Q: The target is adenosylcobinamide kinase from Clostridia, possibly a single domain of it: MKLYIGGAYQGQEELARQENPDGEIFERFHETIRGKVQKEGQEALAFAEMFCREHPEAVIVSDEVGSGVVPMAAEDRAFRETVGRVLCVIARNAEQVTRCVCGIGVRIK

The starting antibody Fv, numbered sequentially along each chain, is: VH: EVQLVESGGGLVQPGRSLRLSCAASGFKFRSYGMHWARQVPGKGLEWVSGIFGRRDEIEYADSVKGRFAMSRDNAKNSLYLEMNSLRTEDTALYYCAKLSVDPSPSSPYYKHVWGQGTTVTVSS VL: DIQMTQSPSSLSASVGDRVTITCRASQSVFFLLSWYQQKPGKAPKLLINSATDLQSGVPPWFSGSGSGTDFTLTISSLQPEDFATYYCQQLSSPPYTFGQGTKVEIK

Structure prediction before any mutation:
């Protein structure tokens, strides 16, 4: 399992495709979470653990939603926290974590 | 098209062994956890085993633990179930399944898929 | 192991009836529960993923609800093609146990 993260428009999706031409790439994973998980850390963690079990070779690409300006709406704050918790679980299960900054990948794991 | 095709079922005597195969196509087989389930005719579904993460992360239902051995060959896109010390209660239709909870059902990489099954009959 | 208990074990209904099937887990499975439809001689067909997510190609009169330990599959207006056996399955923790099934029969 590999994880590519970064702020919006940092090129993490393009970098993941370049580095993993044969990979199964789950792009915009933060948006996928938006539609399935409400706001509870426990539920988000349980989902992430199951996802990692069932997708051993996944290449996951996600925005670091929690690194931006704090949203005013409560549901947007809950989404931000939920993505953050999910990405932490994925990062613990990943063999590789790359943070993309201005199109440049930095291995952080 | 994503497909799973089971084979290797048949009639065997109690105490004997049988090996089931599942041929996968239409998806990157190595990228997913894979599962066996079974169903006694006219009865409910039972999860039998799953292979998760690396090949050494395998779980079994208590009813088959120690008798069944699951494996996969990613180069051949194939899943296997070696069934040893077979009992009459192992008589069932055996399914191969990809049980991934895909967060995006429109994803080209994900489809929840069951095979059509292969019948194992254990009787004297 | 997480035990999954479905209720009722069987029911008789008429076309157009609202049908409700429940599934109870022996411990929390969060939202990690699937619902399947199975017709005689066929493989199970996934209807609902993650407790509430209707799968592509599944009729809109199916819906799922619940989280934690208590889950419900609802068929809002039963159609002739919906006479089948329905199963829940938890995906929270291996072994991924099924409920015992609910047979929906024509009245």

A: All structures and binding changes here are computed predictions, with no laboratory measurement behind them.

Q: What happens in the first round, with light L32Y in CDR-L1 and light S50W in CDR-L2?

A: The antibody is predicted to bind much more weakly. Light L32 originally rests against target A46, F47 and M50, while light S50 grazes target K36. The variant has no reliable placement on the target. Two bulky rings may crowd this helical surface, but their effects cannot be separated.

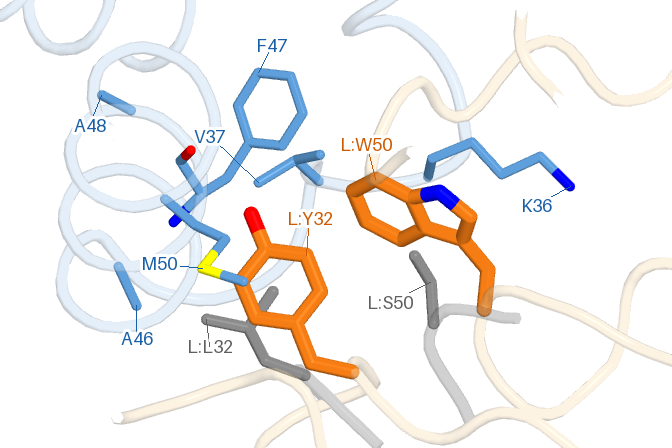
Light L32Y and S50W near target K36, A46, F47 and M50, with old side chains gray, new ones orange and target residues blue. Here and below, any dashes link polar atoms that lie close in one sampled model; the discussion ignores those that don't recur across predictions.

Q: What about heavy G33L in CDR-H1 with heavy F52L in CDR-H2?

A: Predicted binding is greatly reduced. In the reference, still the starting design, heavy G33 hydrogen-bonds to target E54 backbone to backbone, and heavy F52 lies against target R53 and E54. The variant's pose is uncertain; added bulk at the glycine or loss of the ring could be responsible.

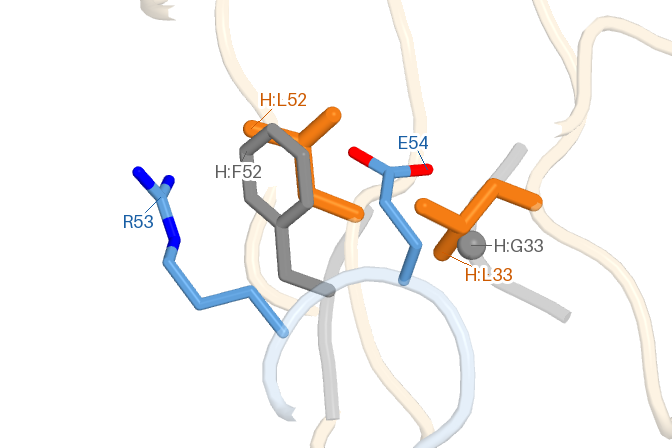
Heavy G33L and F52L beside target R53 and E54.

Q: And light L91Q, in CDR-L3?

A: It is predicted to bind more tightly and becomes the reference. Either residue hydrogen-bonds to target R53 through its backbone, so that bond does not explain the gain. Elsewhere, heavy G53 gains a backbone bond to target R53, heavy V101 reaches target F47, and heavy P103 trades target F47 for F26. Glutamine may let neighboring loops settle differently.

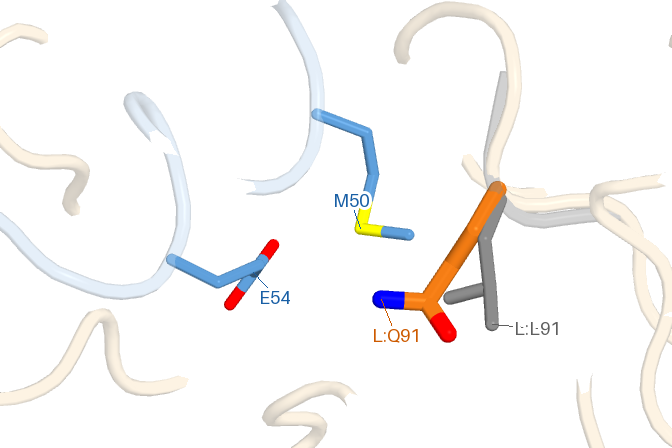
Light L91Q with target M50 and E54.

Q: With light Q91 in place, what do heavy R30Y and S31L do in CDR-H1?

A: Predicted binding is essentially unchanged, so the reference stays. The old residues only skim the target. Both new ones lean on target E57, and the leucine also on target E24, while the salt bridge from light D53 to target K36 disappears. Greasy contact with exposed glutamates probably offers little.

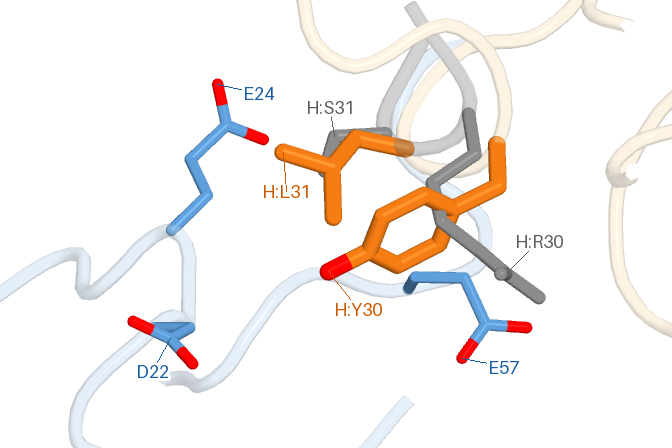
Heavy R30Y and S31L near target D22, E24 and E57.

Q: How does heavy F52Y fare together with heavy V101G, in CDR-H3?

A: Predicted binding is improved, and both are carried forward. Heavy Y52 keeps a ring against target R53 but gives up the contact with target E54. Heavy V101 presses on target F47 and M50, whereas glycine just brushes target M50, E54 and H55. Fewer contacts do not explain a gain; glycine may ease the loop's fit, though neither substitution is tested alone.

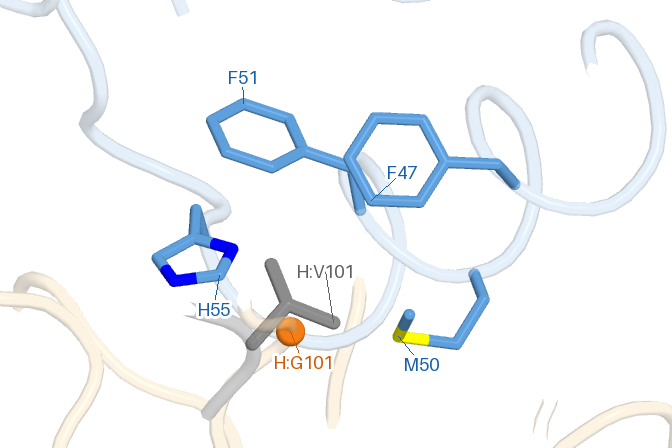
Heavy V101G among target F47, M50, F51 and H55.

Q: What follows from light Y96W, in CDR-L3?

A: This variant is predicted to bind more weakly. Light Y96 hydrogen-bonds to target R53 and E54; tryptophan instead lies against target M50 and E54. Heavy G53 and light Q91 also lose their backbone bonds to target R53. New heavy-chain packing on target E54 and F26 apparently cannot replace the polar network around the tyrosine hydroxyl.

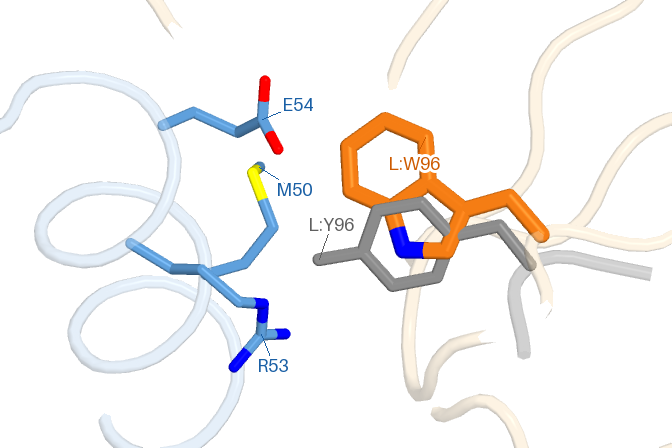
Light Y96W with target M50, R53 and E54.

Q: What about heavy Y32K in CDR-H1 with heavy Y110W in CDR-H3?

A: Predicted binding stays about level, and neither is kept. Heavy Y32 hydrogen-bonds to target E24 and touches H55; lysine forms a salt bridge with the former and a hydrogen bond with the latter. Heavy S31 also gains a bond to target E24. However, heavy W110 loses the tyrosine's contact with target F26, so gains and losses may cancel.

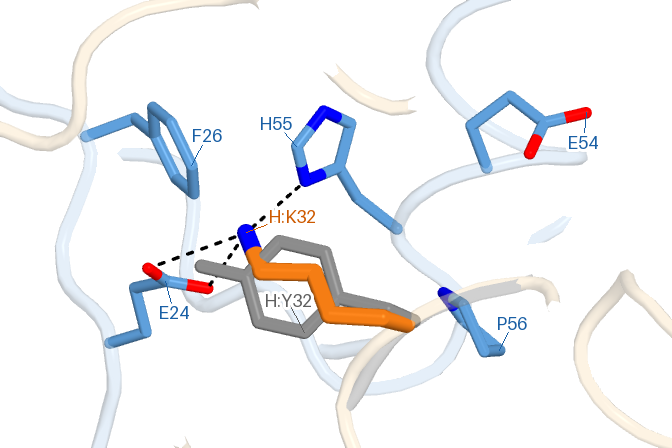
Heavy Y32K near target E24, F26 and H55.

Q: And heavy G101R, back in CDR-H3?

A: Predicted binding falls sharply. Arginine lies against target M50, which glycine hardly reaches, and light Q91 loses its backbone bond to target R53. A long, charged side chain probably fits poorly here, consistent with the earlier gain when glycine replaces valine in a paired change.

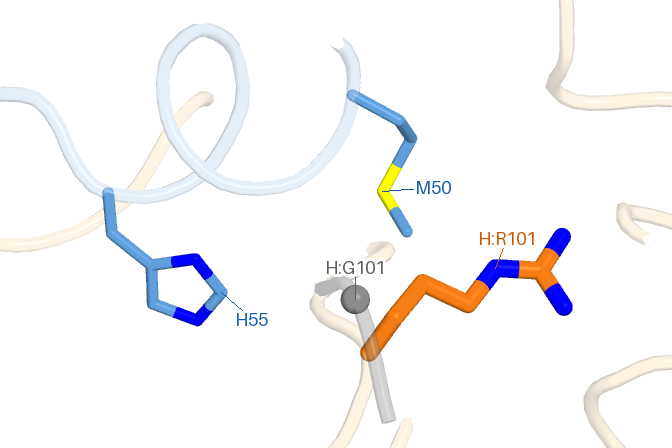
Heavy G101R beside target M50 and H55.

Q: What does light L32P do in CDR-L1?

A: The design is predicted to bind far more weakly. Of leucine's contacts with target A46, F47 and M50, proline keeps only M50, and heavy G53 loses its backbone bond to target R53. Proline likely covers too little of this hydrophobic patch and may also distort the loop.

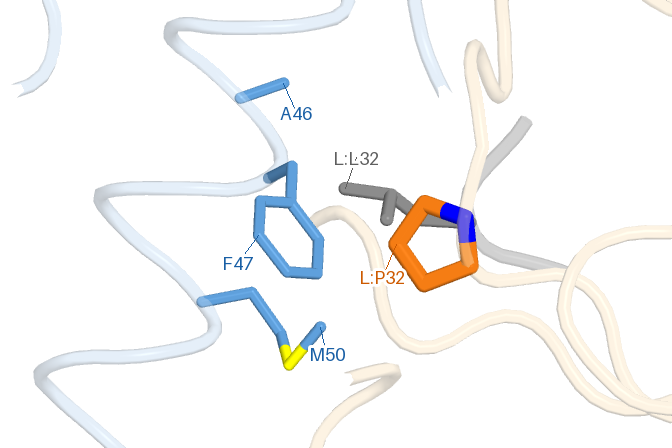
Light L32P against target A46, F47 and M50.

Q: How about heavy H35N in CDR-H1 with heavy S100Q in CDR-H3?

A: Predicted binding is strongly reduced. Heavy H35 hydrogen-bonds to target E54, but asparagine makes no lasting contact. Glutamine rests on target H55, which heavy S100 only grazes. The missing bond is a plausible cause, though crowding by glutamine could contribute.

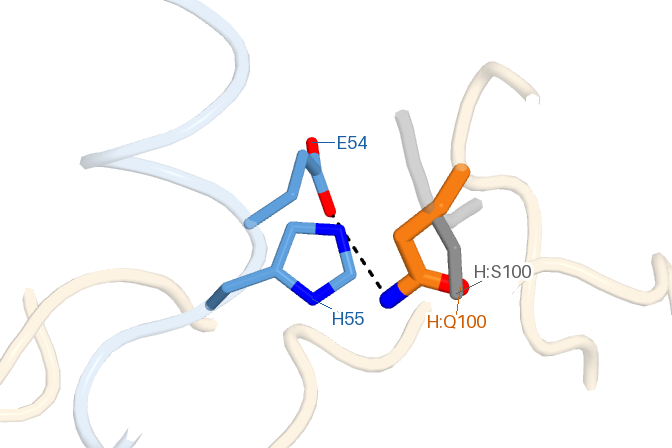
Heavy S100Q near target E54 and H55.

Q: What happens with heavy Y52D, in CDR-H2?

A: Much weaker binding is predicted. Tyrosine lies against target R53, while the aspartate variant has no dependable pose. An acid might seem a natural partner for arginine, but target E54 is next door and could repel it. Together with the earlier paired leucine result, this suggests a preference for an aromatic ring.

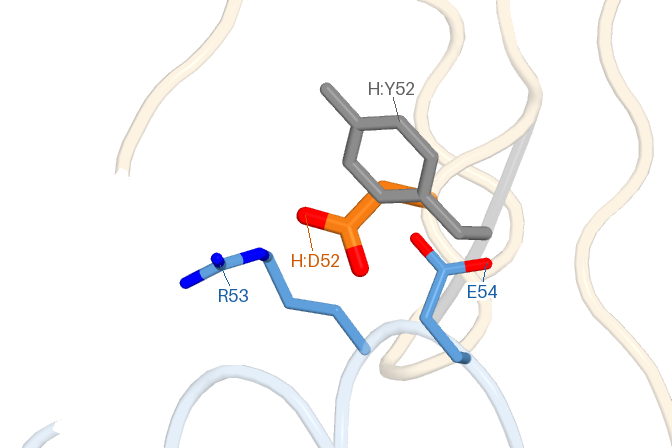
Heavy Y52D beside target R53 and E54.

Q: What about heavy K28T in CDR-H1 with heavy S104N in CDR-H3?

A: The pair is predicted to bind more tightly and joins the reference. Heavy K28 hydrogen-bonds to the target D22 backbone and touches D22 and E24; threonine merely skims target E24. Asparagine just reaches target T32, where serine has no stable contact. The benefit may be indirect: heavy R54 gains a salt bridge to target E95 and heavy D102 meets target F26, although heavy G53 and Y110 lose contacts. Neither substitution can take sole credit.

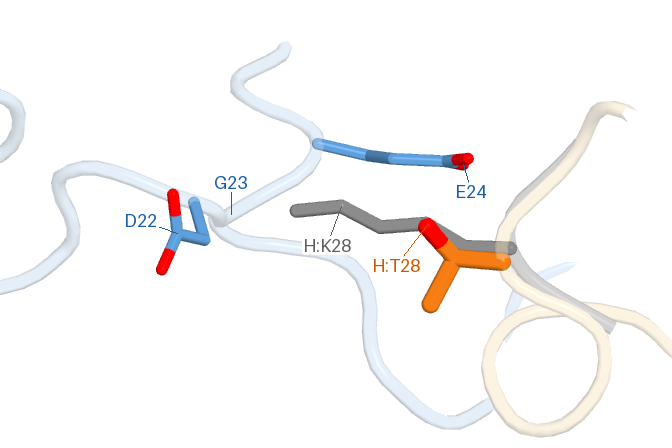
Heavy K28T near target D22, G23 and E24.

Q: From there, what do heavy H112D in CDR-H3 and light S92Y in CDR-L3 do?

A: Predicted binding drops steeply. Neither residue at heavy 112 holds a target contact. Light Y92 keeps serine's backbone bond to target R53 and adds contact with target A46. Yet heavy R54 leaves target E95, and heavy Y109 loses its bond to the target I25 backbone. Either substitution might shift the loops or the overall fit.

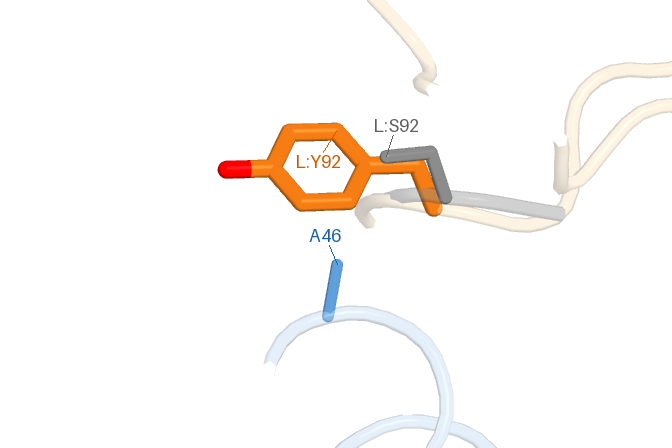
Light S92Y next to target A46.

Q: And heavy R54S in CDR-H2 with light F31T in CDR-L1?

A: The result is predicted to bind more weakly. Serine gives up arginine's salt bridge to target E95. Light F31 spans target K36, V37, E43 and F47, whereas threonine reaches only E43, adding a hydrogen bond there. Light Q91 also loses contact with target M50. One new bond seems a poor trade for a charge pair and a broad ring.

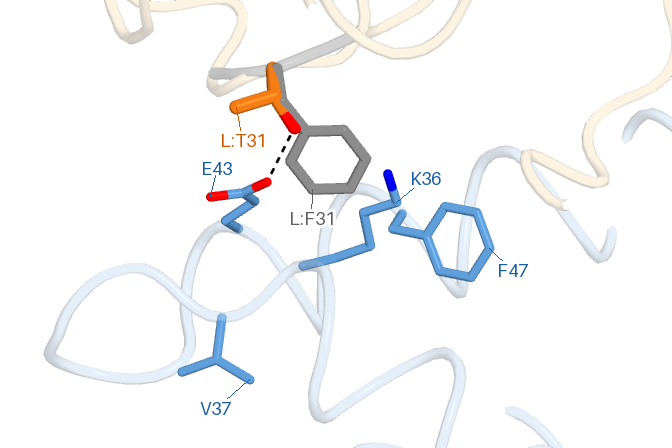
Light F31T with target K36, V37, E43 and F47.

Q: What about light L32E in CDR-L1 with light D53S in CDR-L2?

A: Predicted binding is reduced. Glutamate keeps only target F47 of leucine's partners, and serine drops the salt bridge to target K36. Heavy P103 and light F31 also lose touch with that lysine. Placing a charge on the hydrophobic patch and removing one opposite the lysine could both hurt.

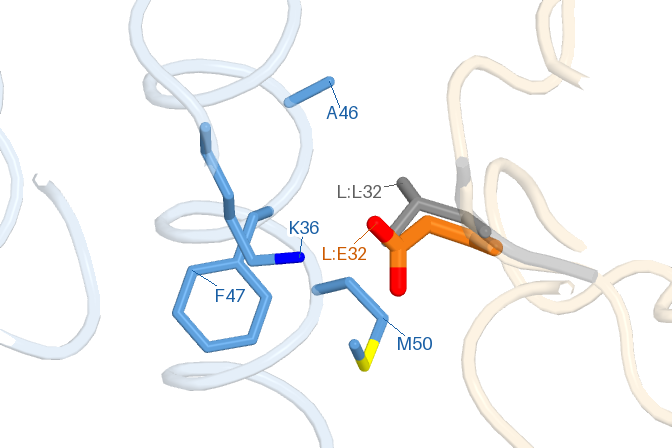
Light L32E near target K36, A46, F47 and M50.

Q: How does heavy G33R in CDR-H1 fare with light S50D in CDR-L2?

A: It is predicted to bind far more weakly. Arginine retains glycine's backbone bond to target E54 and adds a salt bridge to it; aspartate forms another with target K36, which serine only grazes. But heavy Y52 leaves target R53, and heavy R54 leaves target E95. Bulk at heavy 33 may displace CDR-H2, though both substitutions there come with a light- or heavy-chain partner, leaving the cause open.

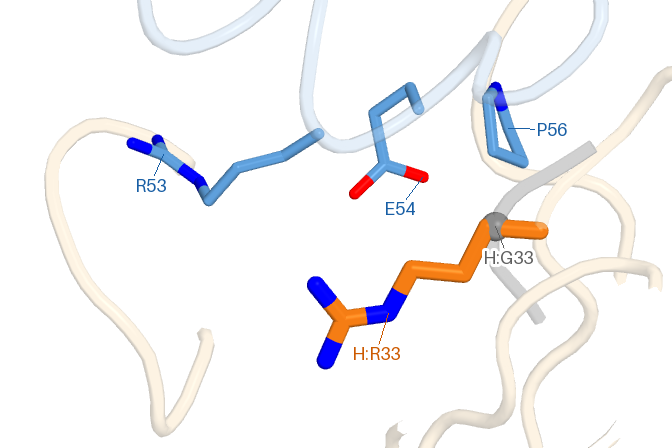
Heavy G33R with target R53, E54 and P56.

Q: Which design comes out best overall?

A: The one carrying light L91Q and heavy F52Y, V101G, K28T and S104N. It has a confidently modelled interface and is predicted to bind much more tightly than the start: VH: EVQLVESGGGLVQPGRSLRLSCAASGFTFRSYGMHWARQVPGKGLEWVSGIYGRRDEIEYADSVKGRFAMSRDNAKNSLYLEMNSLRTEDTALYYCAKLSGDPNPSSPYYKHVWGQGTTVTVSS VL: DIQMTQSPSSLSASVGDRVTITCRASQSVFFLLSWYQQKPGKAPKLLINSATDLQSGVPPWFSGSGSGTDFTLTISSLQPEDFATYYCQQQSSPPYTFGQGTKVEIK

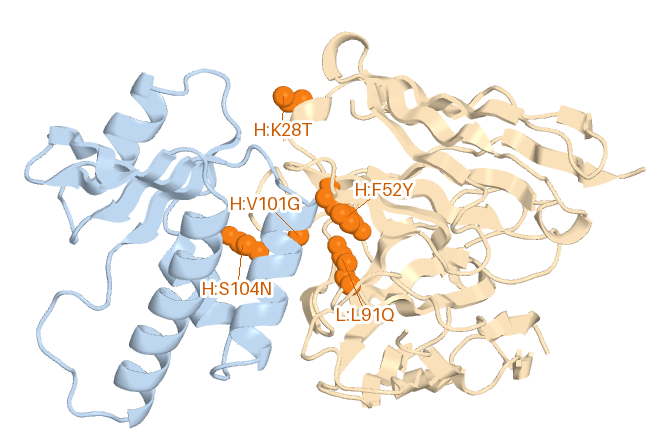
The final complex, with the target pale blue, the binder pale orange and side chains that differ from the start as orange spheres.

Q: What does this target want from a binder?

A: The predictions favor a polar network around target R53 and E54, built from heavy H35, light Y96 and the backbones of heavy G33 and light S92, with an aromatic ring at heavy 52. They favor hydrophobic cover from light F31 and L32 and heavy P103 around target F47, with light Q91 against target M50. Glycine at heavy 101 suits a loop whose backbone bonds to target H55. At the edges, light D53 pairs with target K36 and heavy R54 with target E95, while heavy 32 offers target E24 a hydrogen-bond donor or positive charge.

They disfavor large side chains at heavy 101 and probably heavy 33, losing the ring at heavy 52, tryptophan at light 96, and proline or possibly charge at light 32. Several of these lessons rest on paired substitutions, but throughout, added contacts or salt bridges do not ensure better predicted binding when established ones are lost.